# Reading a nanobody interface with a YCII-related protein

The target is a YCII-related domain-containing protein from Myxococcota: MMHIFECHLVAGSDPSTLLSEEALRETQAQVMTPDEARAVGFGKFSEPKDGGEVRLVAVAMRDAQWIHRVMERSPIVTSYKVHEVG

The starting binder is a 125-residue nanobody: DVQLVESGGGLVQPGGSLRLSCAASGFTFSDYHMGWFRQAPGKEREFIGAIDNEGDDIYYADSEQGRFTISRDNSKNTLYLQMNSLRPEDTAVYYCAKLRRGRQSQSGNPTEIYWGQGTLVTVSS

A model of the two together, with the target as the first chain:
Amino acid sequence: MMHIFECHLVAGSDPSTLLSEEALRETQAQVMTPDEARAVGFGKFSEPKDGGEVRLVAVAMRDAQWIHRVMERSPIVTSYKVHEVG
Amino acid sequence: DVQLVESGGGLVQPGGSLRLSCAASGFTFSDYHMGWFRQAPGKEREFIGAIDNEGDDIYYADSEQGRFTISRDNSKNTLYLQMNSLRPEDTAVYYCAKLRRGRQSQSGNPTEIYWGQGTLVTVSS
Repeated sequence: MMHIFECHLVAGSDPSTLLSEEALRETQAQVMTPDEARAVGFGKFSEPKDGGEVRLVAVAMRDAQWIHRVMERSPIVTSYKVHEVG
Repeated sequence: DVQLVESGGGLVQPGGSLRLSCAASGFTFSDYHMGWFRQAPGKEREFIGAIDNEGDDIYYADSEQGRFTISRDNSKNTLYLQMNSLRPEDTAVYYCAKLRRGRQSQSGNPTEIYWGQGTLVTVSS
């Protein structure tokens, strides 16, 4: 039902730019820091590498294809993987 | 063998401009996102920005994105950084970087960044 995208970002990038305002509005995505994700019970993700950032992006399954395209095209995403929850 | 060779660095007065080039070889340049970093004396390497493999999406780390412009020419295997309105605090060694392969399906491990040797930019009156 839900997909959580584990996104690893280039060190020094601003994670607030990962999703545009339009993408956030259209997908209702919830972007979480590692601490926020752990607080809601999701701790299944890799630790950041070389000072990079990690963000967990929760979306409904129907919006996941949009988020896939964002992650594939983003030059600041060094890797990502998807967790199906639910 | 992956090679990234930066050029175009030098001495410039404040307010001046420089265009840096990064000649790439040893890989399919158009398949990879590319980036620019810099390292000032005594400081950690700082991210400047990145451009996707097709040249359509560009990210800039600094708050004055209008001063710096990243572009690429996939037909020439070359990445560019146009720097305008240069300030003394822009003095650094500038590095070209090979980032993740574009249009790659999800993966569990972060991509290793490959660095060029750097080109020195000195901004001094």

The site includes the target's V10–D14 loop and nearby T17, a helix carrying E72 and R73, the S74–V77 loop, and the T78–V82 strand. Numbering runs sequentially along each chain, without an antibody scheme.

All structures and binding effects are computed, not measured, and may be mistaken. Each round is compared with the baseline, the best design so far, and edits carry forward only where stated.

## CDR2 and CDR3 across the site

Round 1. Is the D57I variant worth pursuing for binding?

Prediction: Yes, it should bind better. In CDR2, D57 forms a salt bridge with target R73, whereas isoleucine rests against both R73 and P75. Covering the nonpolar proline ring plausibly outweighs the lost charge pair. D57I joins the baseline.

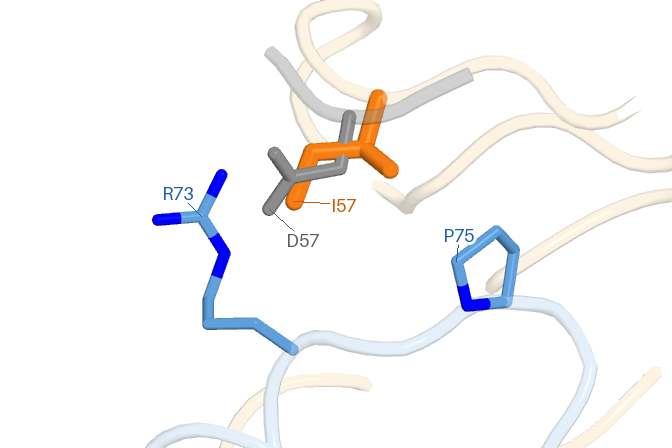
D57I beside target R73 and P75, with the old side chain gray, the new one orange and target residues blue. Dashes in these pictures mark polar contacts in a single prediction; some don't hold up in repeat predictions, and the text doesn't count them.

Round 2. Should I expect Q106R+S107N to boost binding?

Prediction: No, expect little change. In CDR3, R106 keeps contact with target Y80 but trades K81 and V82 for H68. Binder position 107 loses its backbone hydrogen bond to Y80. The new contact may offset these losses.

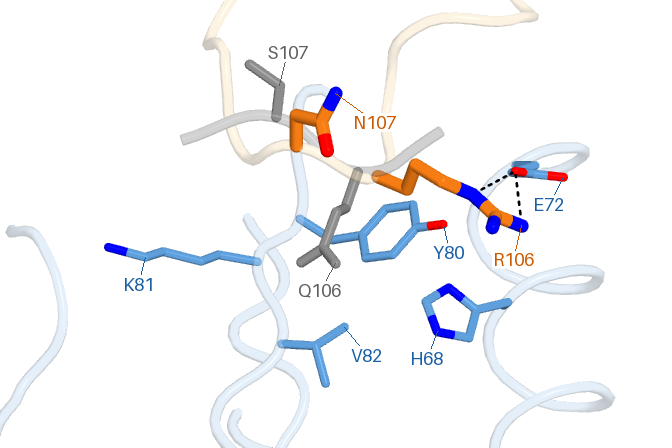
Q106R+S107N with target H68, E72, Y80, K81 and V82.

Round 3. With R103Y+P110T, would the binder hold the target more firmly?

Prediction: No, about as firmly as before. Replacing CDR3's R103 removes a positive charge near target R73, but also a backbone hydrogen bond to E72, so the effects may cancel. Binder position 110 only grazes the target strand either way.

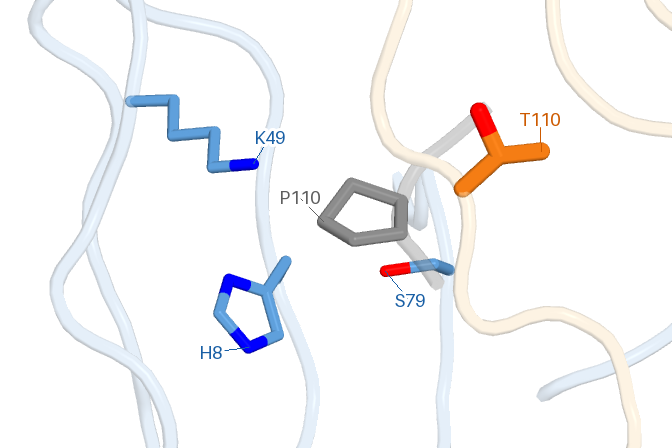
P110T with target H8, K49 and S79.

Round 4. Is D56Q+Y59N worth pursuing?

Prediction: Not for binding, which should stay about the same. In CDR2, Q56 gives up a salt bridge to target R73. N59 hydrogen-bonds to target T17 and still meets I76, but loses the tyrosine's reach to S13 and D14. Neither original side chain appears indispensable.

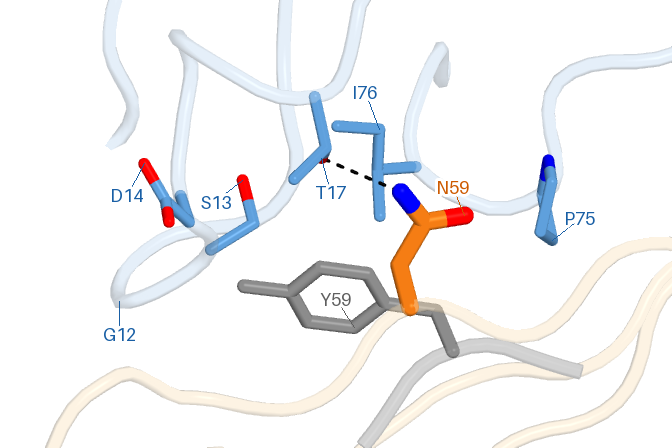
Y59N with target S13, D14, T17 and I76.

Round 5. Should I expect Q104E+S105G to boost binding?

Prediction: Yes, a boost is likely. Both CDR3 positions merely brush target E72 and Y80, before and after, so contacts do not explain the gain. Altered charge or glycine's backbone freedom may help. Both edits enter the baseline.

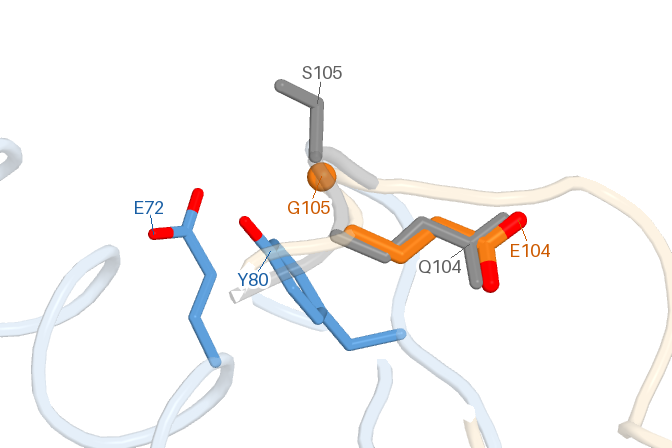
Q104E+S105G near target E72 and Y80.

## Around target R73 and P75

Round 6. Would I57Y+S107N give a firmer hold?

Prediction: No, a less firm one. Y57 touches target P75 but loses isoleucine's contact with R73, while N107 keeps the backbone bond to target Y80. A poorly fitting aromatic ring is the likelier cause, though the edits are not separated.

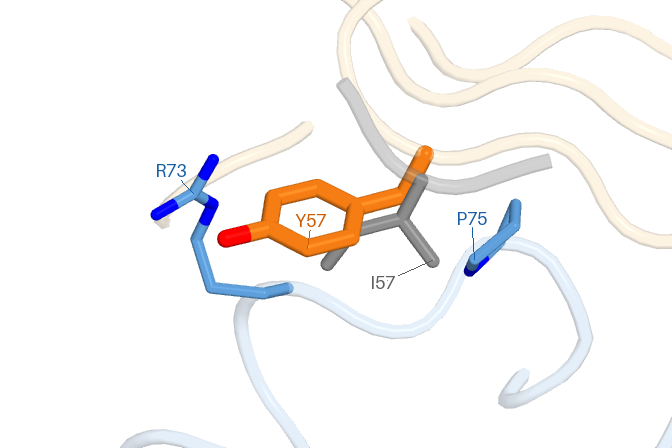
I57Y beside target R73 and P75.

Round 7. Is the D52L+D56Y variant worth pursuing for binding?

Prediction: No, it should bind far worse. Both CDR2 aspartates form salt bridges with target R73 in the baseline. L52 lies against R73 but leaves P75, and Y56 finds no lasting partner. Removing both negative charges beside the arginine may contribute to the drop.

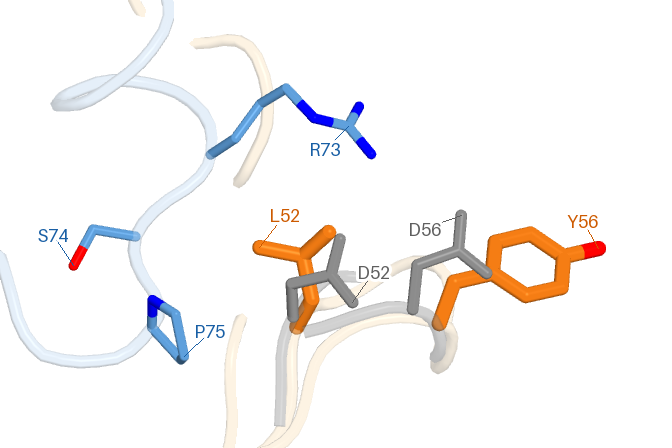
D52L+D56Y with target R73, S74 and P75.

Round 8. Should I expect A50I to boost binding?

Prediction: No, expect a steep decline. CDR2's A50 sets its methyl group against target P75, and with isoleucine the complex cannot be modelled reliably. There is probably no room for a larger, branched side chain.

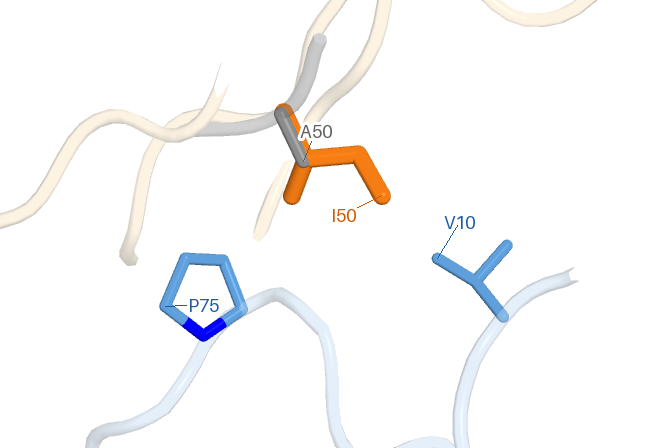
A50I with target V10 and P75.

## The target strand and the neighboring helix

Round 9. With R100Y+S107I, would the binder hold on more firmly?

Prediction: No, far less firmly. CDR3's R100 hydrogen-bonds to the backbone of target M71 and E72. Tyrosine lies along E72 and V77–Y80 without those bonds, and I107 touches target Y80 but loses the backbone bond. Broader contact seems a poor substitute for polar pairing, though either edit could be responsible.

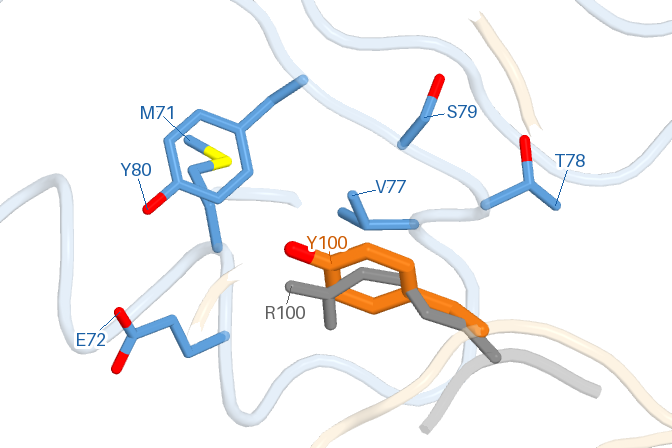
R100Y with target M71, E72 and V77–Y80.

Round 10. Is E54D+Q106N worth pursuing for binding?

Prediction: No, it should bind worse. CDR2 position 54 stays marginal to target R73. The shorter N106 loses glutamine's fit against target Y80 and V82, and backbone bonds from binder S107 and T111 to the strand disappear. Lost reach may matter, since the long arginine is tolerated in round 2.

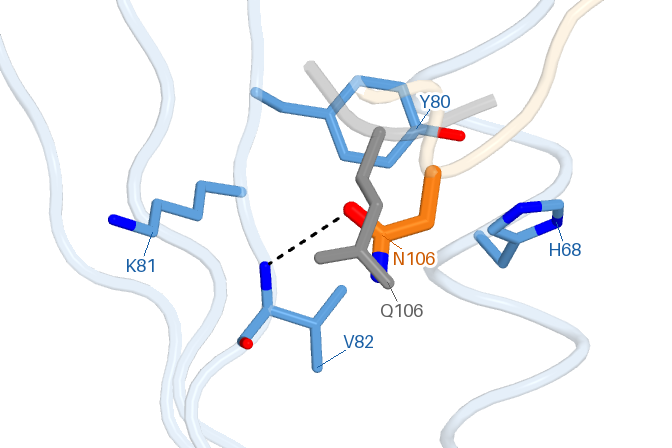
Q106N with target H68, Y80, K81 and V82.

## The margins of the interface

Round 11. Should I expect I51Y to boost binding?

Prediction: No, expect a large decline. Either residue at this CDR2 position hardly reaches target P75, so contacts offer no explanation. Position 51 usually faces into a nanobody's fold, where tyrosine might distort the loop's support.

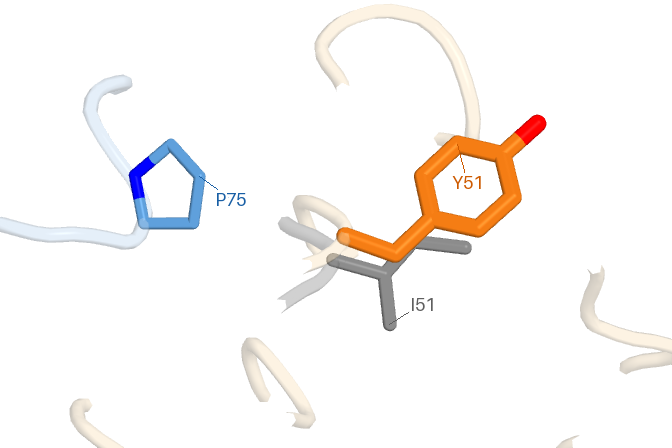
I51Y near target P75.

Round 12. Would P110R give a firmer hold?

Prediction: No, a weaker one. CDR3's P110 leans on target K49, while arginine makes no stable contact. Elsewhere, binder Y59 and F47 lose some contacts. Positive charge near the lysine may be unfavorable, which fits the tolerance of neutral threonine in round 3.

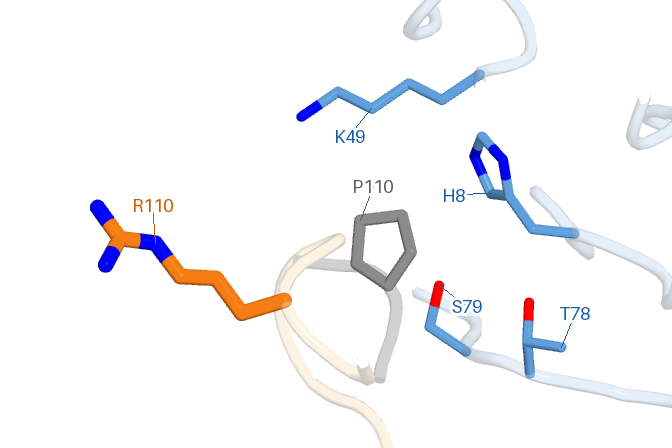
P110R with target H8, K49, T78 and S79.

Round 13. Is the E104R variant worth pursuing for binding?

Prediction: No, it should bind worse. Position 104 remains peripheral, but binder Q106 loses its hold on target Y80 and V82. The charge reversal may act indirectly, by shifting CDR3.

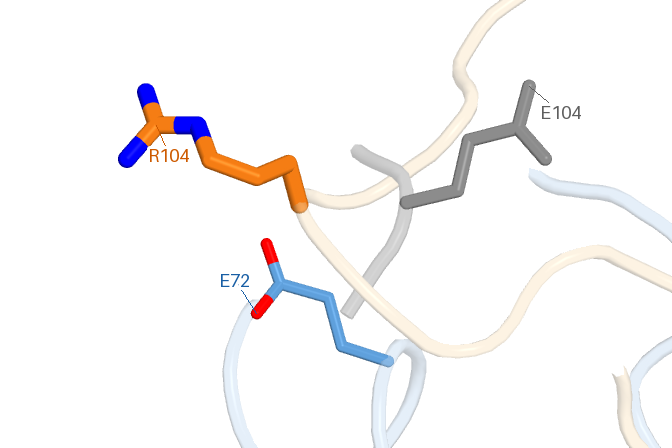
E104R near target E72.

## CDR3 and CDR2 on either side of the S74–V77 loop

Round 14. Should I expect R100I to boost binding?

Prediction: No, expect a sharp decline. Isoleucine's side chain cannot reproduce arginine's hydrogen bonds to the backbone of target M71 and E72, and no dependable binding arrangement emerges. This lone edit supports the inference from round 9 that position 100 needs a long hydrogen-bond donor.

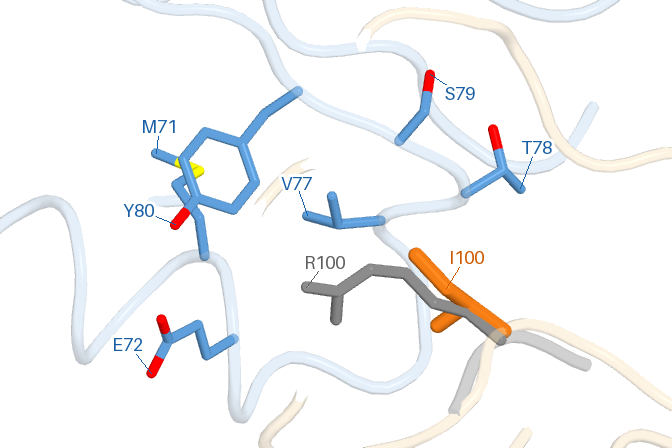
R100I with target M71, E72 and V77–Y80.

Round 15. With D52L+Y59F, would the binder hold the target more firmly?

Prediction: No, much less firmly. Leucine cannot form D52's salt bridge to target R73, and phenylalanine lacks the hydroxyl for Y59's bond to the target D14 backbone. The modelled complex is too uncertain to assign new contacts. D52L is shared with round 7, making it a suspect without isolating it.

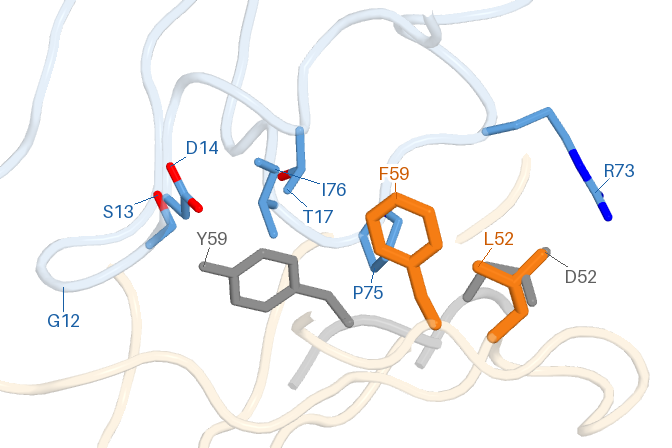
D52L+Y59F with target D14, T17, R73, P75 and I76.

Round 16. Is E104R+S107I worth pursuing for binding?

Prediction: No, it should bind far worse. R104 has no persistent target contact, and binder Q106 again lets go of target Y80 and V82. The backbone bond to Y80 moves from binder position 107 to G108. The drop exceeds that of E104R alone, suggesting that isoleucine further disturbs the strand pairing.

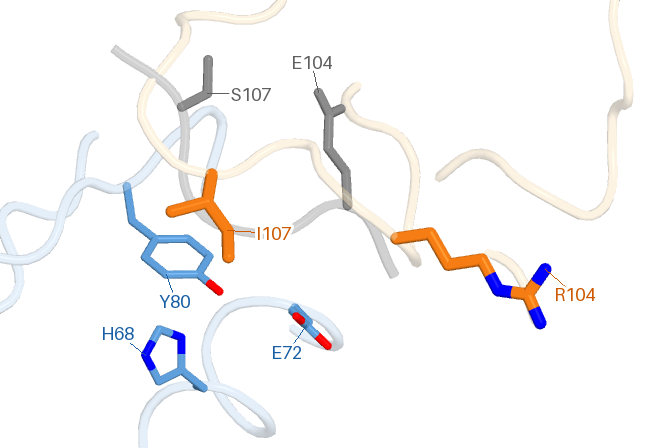
E104R+S107I with target H68, E72 and Y80.

Round 17. Should I expect D52N+Y59L to boost binding?

Prediction: Yes, a boost is likely. N52 gives up the salt bridge to target R73 but stays against P75. L59 leaves target S13 and D14, keeps T17 and I76, and adds P75, while binder R100 regains a bond to the target S74 backbone. Leucine plausibly suits this nonpolar patch, though neither edit earns sole credit. Position 52 apparently needs no charge, so leucine's trouble there may be its shape or lack of polarity. Both edits join the baseline.

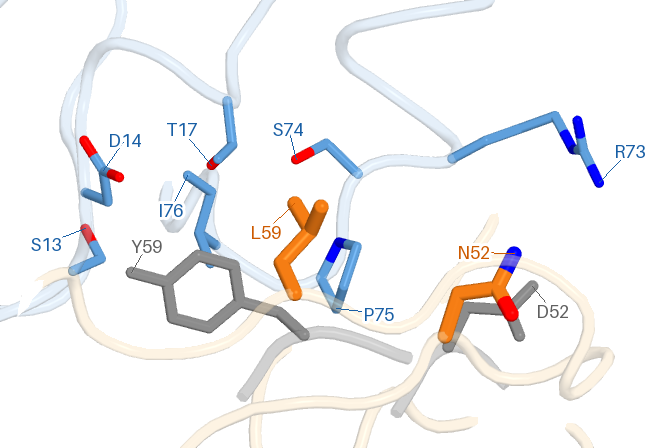
D52N+Y59L with target T17, R73, S74, P75 and I76.

## The whole interface

The best design carries D52N+D57I+Y59L+Q104E+S105G and is predicted to bind far better than the start, with a confidently modelled interface.

Its sequence is: DVQLVESGGGLVQPGGSLRLSCAASGFTFSDYHMGWFRQAPGKEREFIGAINNEGDIILYADSEQGRFTISRDNSKNTLYLQMNSLRPEDTAVYYCAKLRRGREGQSGNPTEIYWGQGTLVTVSS

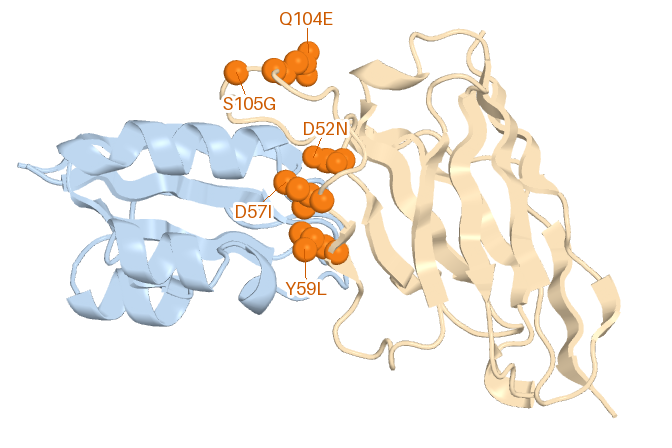
The final complex, with the target pale blue, the binder pale orange and side chains that differ from the start as orange spheres.

What does this target want from a binder? The predictions favor a close-fitting, largely aliphatic surface around target P75 and I76: small A50, medium-sized I57 and L59, and a compact polar residue at 52. Binder E54 and D56 supply salt bridges to target R73, and H33 hydrogen-bonds to the nearby backbone. Framework F37 and F47 cover target V10, although neither they nor H33 are tested by an edit.

In CDR3, the predictions favor arginine at 100, reaching the target backbone where the helix ends. Binder Q106 and S107 hydrogen-bond along the target strand, with E104 and G105 perhaps shaping the loop.

They disfavor replacing R100 with a hydrophobic or aromatic residue, adding bulk at 50 or 51, and placing arginine at 104 or 110. On the less direct evidence of paired edits, they also caution against leucine at 52, tyrosine at 57, asparagine at 106 and isoleucine at 107.